# Minibinder variants against a Halodesulfovibrio hydroxymyristoyl-ACP dehydratase

Target dehydratase: MFNLTGTFTFPADEAALQDHFPDSPVIPGTLIIHSFVHALRTRMPEAMLSANRFRFKEFITPASYQYSIEQTPSGFSCTLFNKGRKAVTGRLDIQTRGDANG

Starting minibinder, 88 residues: GPRVRVYKKDGEVEISFDGVNLNTKEGLMLLEDLLDIAWQLLFKMPGRPIPKELKPKTEEERKRLIENAKKYSDEEDYKTFLKILEEQ

Structure prediction before any mutation:
């Protein structure tokens, strides 16, 4: 049981950024969610996860950002911080048997 | 189930992938599609042109995005998304 904190770094020269927004680099939301999944997976490699109510309140540009992952009864609450503001919030919930195809 | 919502007054995007396995190619493709739909809706709202990287590159991708917008966004957002694609 744990709360995980750390830093995600999104480099400016990422090839996906060059394809998405060459003149206004914005980090794709899929990369942000994948970063949370990867961080959690290094602790819980066998958990089946779903993403719920991810809210993107600000565009995220290439830089380093603090994050937190906090355990809740059904899974994990994820937050990405930009200068102290909660720029992205969401949940990674542990799926139960038989719900993988919604 | 999956859902995308754009809070146009606040400029926020919400997505939910309840019941979708994020460890599969199908789940990640749906995630990307819903975020592409949401970003196109959000960029259009201040009247800005859509960056070319967000435009569908193939007719197959275009059809998939239209179907996913119909399934997973509300009626107003779906109609707006169709108009955005029509203007491309």
């Amino acid at each position: 049981m744990f709360n995980l904190t750390g830093t995600f770094t999104f480099p400016a020269d990422e090839a996906a950024l060059q394809d998405h927004f060459p003149d206004s680099p914005v980090i794709p939301g899929t990369l942000i969610i994948h970063s949370f999944v990867h961080a959690l997976r290094t602790r819980m490699p066998e958990a089946m996860l779903s993403a719920n109510r991810f809210r993107f309140k600000e565009f995220i540009t290439p830089a380093s950002y603090q994050y937190s992952i906090e355990q809740t009864p059904s899974g994990f609450s994820c937050t990405l911080f930009n200068k102290g503001r909660k720029a992205v919030t969401g949940r990674l919930d542990i799926q139960t048997r038989g719900d993988a195809n919604g | 189930g999956p859902r995308v919502r754009v809070y146009k007054k606040d400029g926020e995007v919400e997505i939910s992938f309840d019941g979708v396995n994020l460890n599969t190619k199908e789940g990640l493709m749906l995630l990307e599609d819903l975020l592409d739909i949401a970003w196109q809706l959000l960029f259009k709202m201040p009247g800005r042109p859509i960056p070319k990287e967000l435009k569908p590159k193939t007719e197959e991708e275009r059809k998939r995005l239209i179907e996913n917008a119909k399934k997973y966004s509300d009626e107003e957002d779906y109609k707006t998304f169709l108009k955005i694609l029509e203007e491309q």

The binder's second strand pairs with a target strand running through Ala51 to Phe56. Beside it, the binder's first helix covers target Gly29, Thr30, Ile33, Phe56 and Phe59, and the following loop reaches target Asp19, His20 and Phe21.

All structures and binding effects described here are computed, so however plausible, they remain unmeasured predictions. Each step is compared with the baseline, the best design up to that point.

## p.Phe17Ile

The p.Phe17Ile variant ranks better and becomes the baseline. In the binder's second strand, Phe17 rests against target Ala51 and shares a backbone hydrogen bond with it. Ile17 bonds instead with the backbone of target Arg53 and Phe54, while binder Trp39 gains contact with target Val26. Beta-branched residues suit strands, which may encourage this shifted pairing.

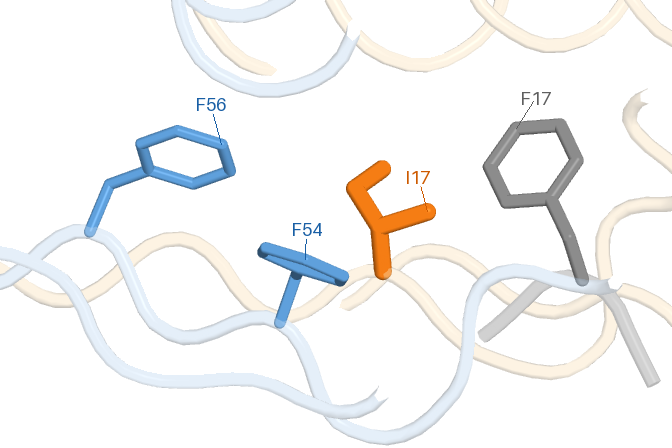
p.Phe17Ile near target Phe54 and Phe56, with the old binder laid onto the new pose, the old side chain gray, the new one orange and target residues blue. Throughout, dashed lines are the polar contacts of just the one model drawn; the text goes by what most predictions agree on, which may be fewer bonds.

## p.Ser16Glu

With p.Ser16Glu the ranking is essentially unchanged, and the baseline stays. Binder Ser16 already hydrogen-bonds to target Arg55 from the pairing strand. Glutamate forms a salt bridge there, but binder Glu14 loses its own bridge to that arginine, so the effects may cancel.

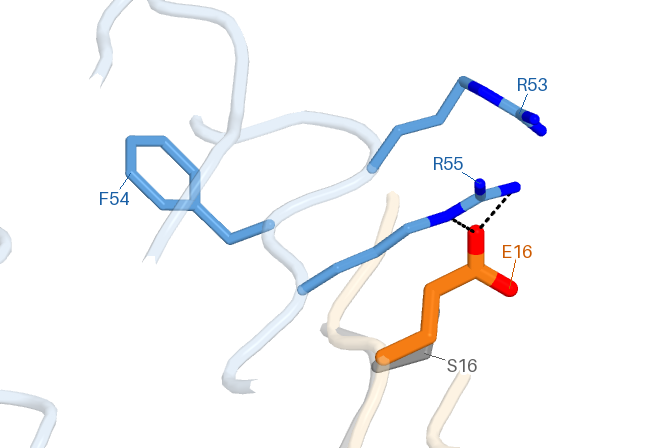
p.Ser16Glu beside target Arg53, Phe54 and Arg55.

## p.Val20Lys

The change p.Val20Lys is a large predicted loss and is dropped. Binder Val20, at the end of the pairing strand, makes a backbone hydrogen bond with target Ala51. The lysine variant cannot be placed reliably on the target, leaving no new contacts to interpret.

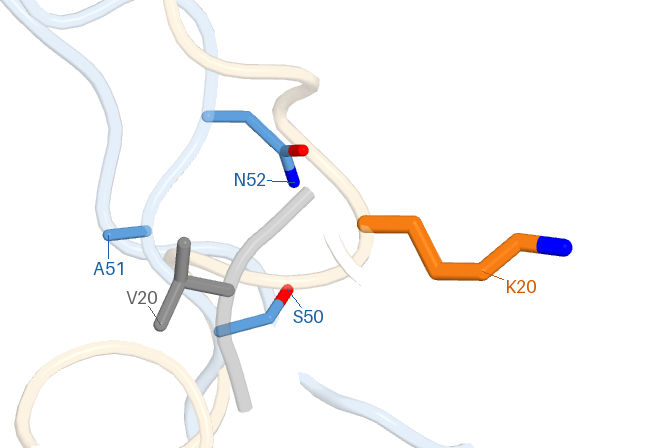
p.Val20Lys laid onto the earlier design's pose, with target Ser50, Ala51 and Asn52.

## p.Glu14Gln/p.Trp39Tyr

Together, p.Glu14Gln/p.Trp39Tyr come out behind in the prediction and are not kept. Binder position 14 gives up its salt bridge with target Arg55 and lies against target Lys57. On the binder helix, Tyr39 retains contact with target Phe59 and hydrogen-bonds to the Gly29 backbone, but loses Val26. Either the missing charge or the smaller ring could be responsible.

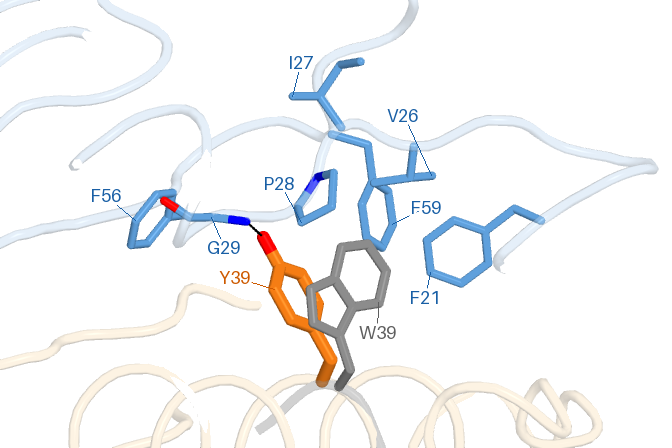
p.Trp39Tyr among target Phe21, Val26, Gly29, Phe56 and Phe59.

## p.Leu22Ile/p.Asn23Glu/p.Leu35Val

The combination p.Leu22Ile/p.Asn23Glu/p.Leu35Val ranks far worse and is discarded. In the binder loop, Ile22 reaches target Val37 but loses the backbone bond to Leu49 and contact with Ser50 and Ala51. Binder Glu23 turns a hydrogen bond with target Arg41 into a salt bridge. On the helix, the shorter Val35 keeps target Gly29 but loses Thr30 and Phe56. The lost contacts plausibly outweigh the new charge pair.

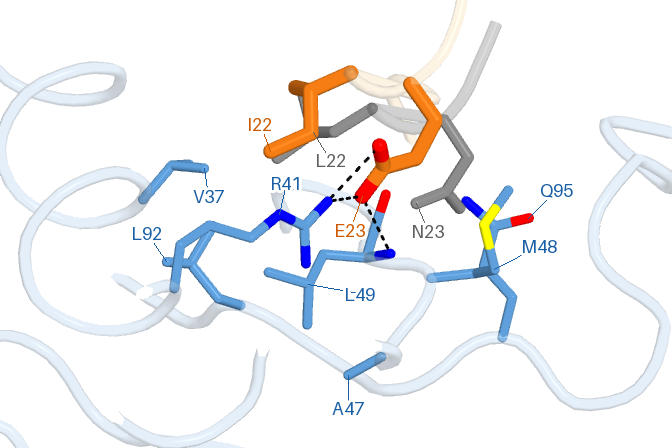
p.Leu22Ile/p.Asn23Glu with target Val37, Arg41, Met48, Leu49 and Gln95.

## p.Ser16Glu/p.Leu35Met/p.Trp39Glu

The p.Ser16Glu/p.Leu35Met/p.Trp39Glu variant is expected to be a stronger binder, and all three changes carry forward. Binder Glu16 forms a salt bridge with target Arg55, and flexible Met35 preserves leucine's contacts with target Gly29, Thr30 and Phe56. Binder Glu39 only grazes target Pro28 and Gly29, giving up tryptophan's contacts with Val26 and Phe59, while binder Arg48 now meets that phenylalanine. Glu16 alone is neutral on the same baseline, so the helix changes probably contribute, though their shares are unknown.

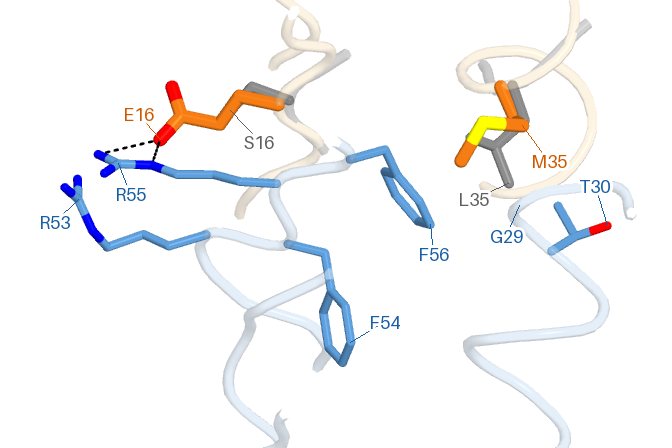
p.Leu35Met/p.Ser16Glu with target Gly29, Thr30, Arg55 and Phe56.

## p.Lys52Leu

The prediction for p.Lys52Leu is level with the baseline, which stands. Lys52 in the binder loop touches target Asp19 and His20, whereas leucine finds no lasting partner. Those contacts appear to matter little.

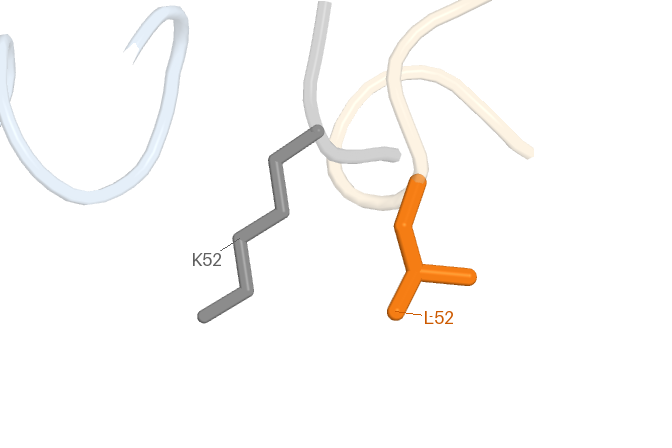
p.Lys52Leu, with the old binder laid onto the new pose and no target residue close enough to draw.

## p.Glu14Gln/p.Ile50Val

The pair p.Glu14Gln/p.Ile50Val ranks about the same and is not adopted. Binder position 14 lies against target Lys57 with either side chain, and in this baseline has no salt bridge to lose. Shortening binder loop residue 50 removes only a glancing contact with target Phe21.

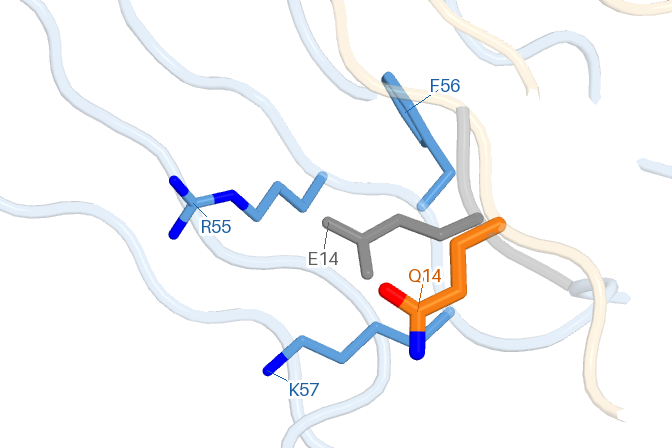
p.Glu14Gln beside target Arg55, Phe56 and Lys57.

## p.Val20Trp

With p.Val20Trp, the design comes out far behind in the prediction, so valine stays. The backbone bond to target Ala51 survives, but binder Asn23 loses its packing against target Leu49, and binder Leu31 loses target Ile33. The bulky ring may unsettle the surrounding fit, despite new contacts from binder Ile17 and Glu39.

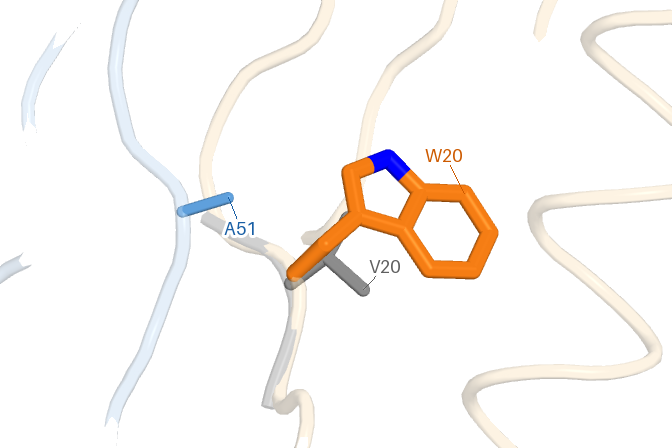
p.Val20Trp next to target Ala51.

## p.Leu31Tyr/p.Ile50Val

A large predicted loss follows p.Leu31Tyr/p.Ile50Val, and neither is kept. On the binder helix, Tyr31 meets target Thr30 and Ile33 as leucine does, while Val50 no longer brushes target Phe21. Binder Leu22 loses its packing against target Leu49, although binder Glu39 and Glu53 gain contacts. Since Val50 is tolerated in another pair, the larger, more polar tyrosine is the likelier cause.

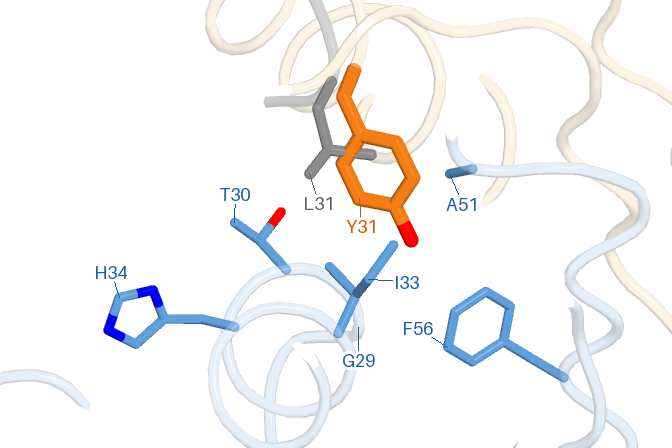
p.Leu31Tyr among target Thr30, Ile33, His34 and Ala51.

## p.Pro46Ala

The change p.Pro46Ala brings a predicted gain and joins the baseline. Binder Pro46 has no stable target contact, whereas Ala46 sits against target Phe59. Binder Phe43 also gains target Val26 and Phe59, and binder Glu39 hydrogen-bonds to the target's Gly29 backbone. Proline lacks the backbone NH used in helical bonding, so alanine may let this end of the helix settle against the target.

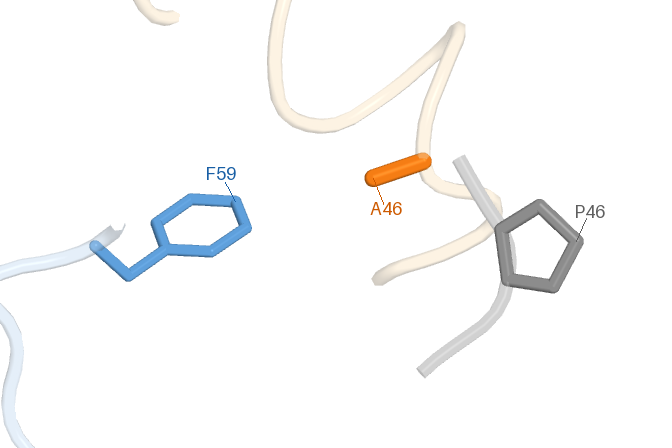
p.Pro46Ala beside target Phe59, with the old binder laid onto the new pose.

## p.Ile17Gln/p.Leu42Ile

The p.Ile17Gln/p.Leu42Ile variant is expected to be a weaker binder and is set aside. Binder Gln17 keeps the strand pairing with target Arg53 and Phe54 and adds a hydrogen bond to the Ala51 backbone. Binder Ile42 still touches target Phe59. The contacts do not explain the loss, though a polar amide in nonpolar surroundings or beta-branching in the helix could each be costly.

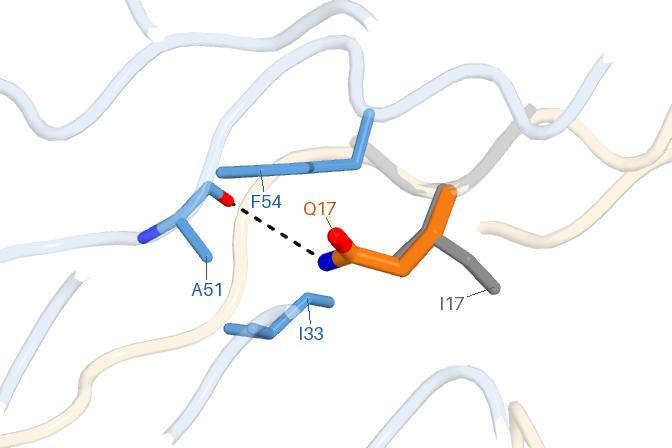
p.Ile17Gln near target Ile33, Ala51 and Phe54.

## p.Glu16Gly

The design with p.Glu16Gly ranks worse, so glutamate remains. Glycine gives up the packing and salt bridge with target Arg55 and only skims Phe54. Binder Glu14 takes over the bridge, which suggests that the cost lies in lost side-chain contact or a more flexible strand.

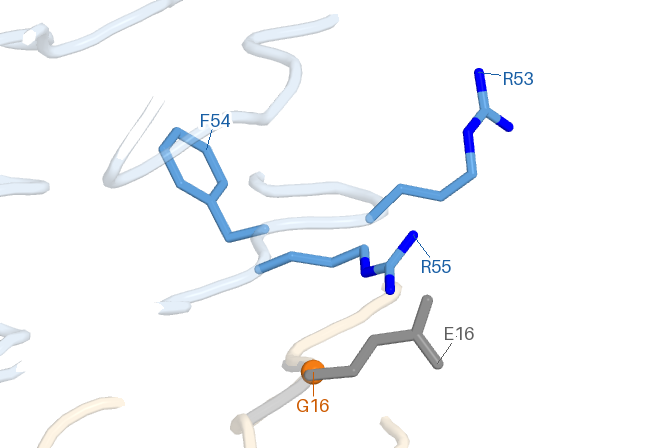
p.Glu16Gly opposite target Arg53, Phe54 and Arg55.

## p.Lys8Arg

No clear predicted difference comes from p.Lys8Arg, and the baseline holds. Position 8 lies on the binder's first strand, where neither residue consistently reaches the target. A hydrogen bond appears between binder Arg48 and target Ser24, without evident benefit.

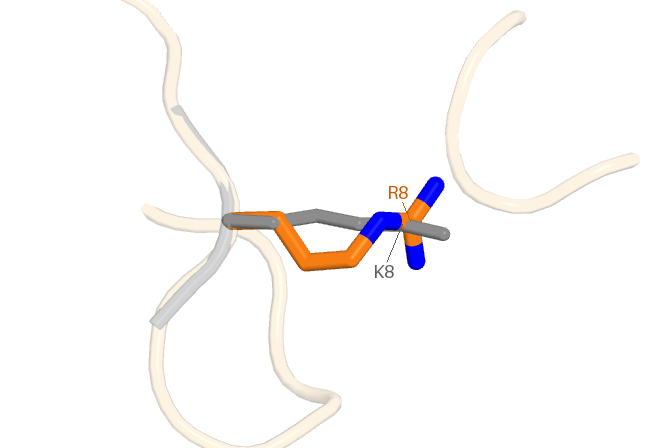
p.Lys8Arg, with no target residue near enough to show.

## p.Glu12Lys/p.Leu42Ala

The pair p.Glu12Lys/p.Leu42Ala comes out ahead in the prediction and is carried forward. On the binder strand, Glu12 has no persistent target partner, and Lys12 lies near target Arg85, a normally unfavorable meeting of like charges. On the helix, Ala42 touches target Phe59 as leucine does. These contacts leave the gain unexplained, although a small, helix-favoring residue might fit more easily beside the ring.

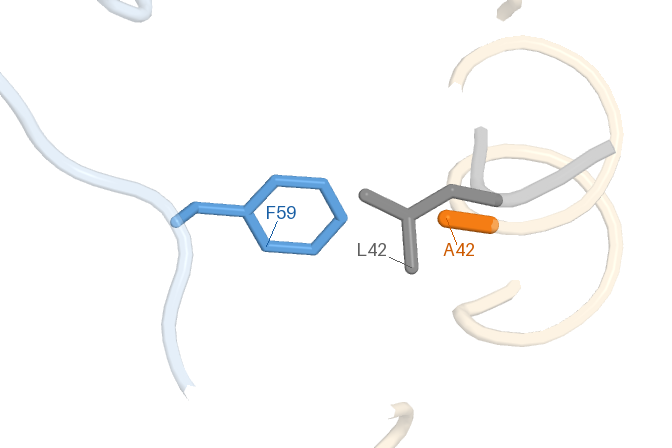
p.Leu42Ala against target Phe59.

## p.Phe43Leu

The p.Phe43Leu variant ranks alongside the baseline and does not replace it. On the binder helix, leucine keeps target Phe59 but loses Val26. A smaller hydrophobic side chain seems sufficient here.

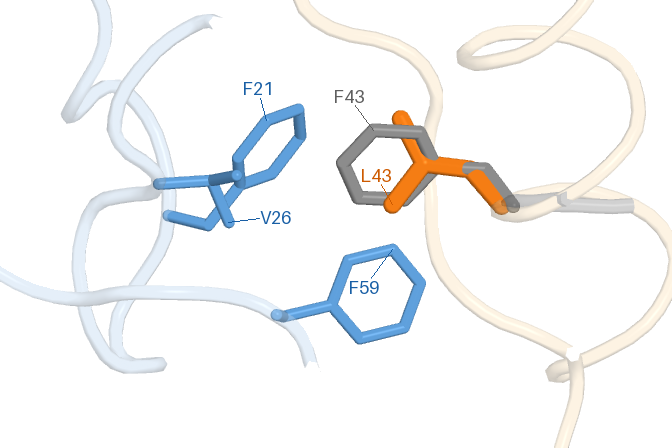
p.Phe43Leu with target Phe21, Val26 and Phe59.

## p.Glu53Ile

The change p.Glu53Ile is neutral in the prediction and is not retained. In the binder loop, Glu53 contacts target His20, and isoleucine extends this to Phe21. Extra nonpolar contact at this edge apparently adds little.

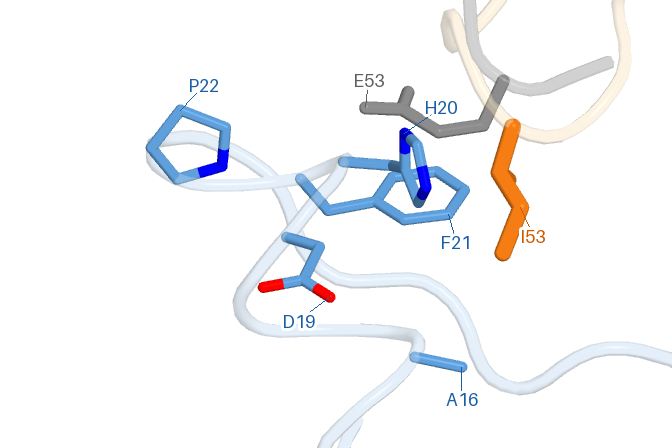
p.Glu53Ile near target Asp19, His20, Phe21 and Pro22.

## The resulting design

The best design overall carries p.Glu12Lys/p.Ser16Glu/p.Phe17Ile/p.Leu35Met/p.Trp39Glu/p.Leu42Ala/p.Pro46Ala. It ranks far better than the start, and its interface is predicted with confidence.

Its sequence: GPRVRVYKKDGKVEIEIDGVNLNTKEGLMLLEDLMDIAEQLAFKMAGRPIPKELKPKTEEERKRLIENAKKYSDEEDYKTFLKILEEQ

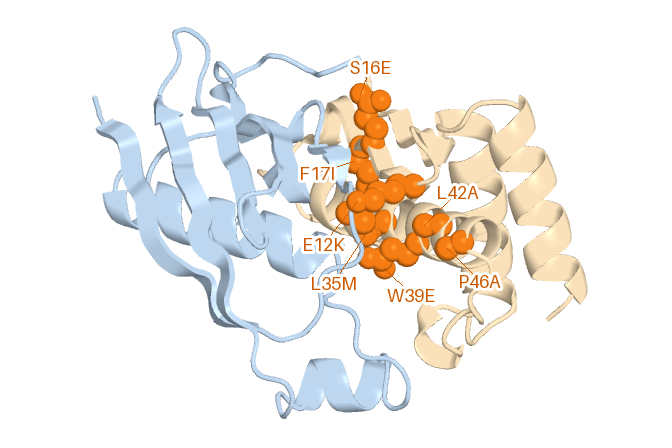
The whole complex, with the target pale blue, the binder pale orange and side chains that differ from the start as orange spheres.

## What this target wants from a binder

The predictions favor backbone pairing from binder positions 15, 17, 19, 20 and 22 along target Leu49 to Phe56. On the binder, isoleucine is preferred to phenylalanine at 17, and valine is strongly preferred to lysine or tryptophan at 20. Position 16 accepts serine or glutamate opposite target Arg55, but glycine is disfavored. Binder Leu22 and Asn23 extend the contact to target Leu49 and Arg41.

On the binder helix, they favor leucine at 31 and methionine or leucine at 35, over target Gly29, Thr30, Ile33 and Phe56. Around target Phe59, they favor a hydrophobic residue at binder position 43 and alanine rather than proline at 46. Binder Lys12, Met35, Glu39 and Ala42 have support only in combinations. Likewise, binder Gln17, Tyr31 and Val35 appear only in combinations that rank worse, so avoiding them is a precaution. Changes at binder positions 8, 52 and 53 make little predicted difference, which leaves the paired strand and the helix face as the parts to preserve.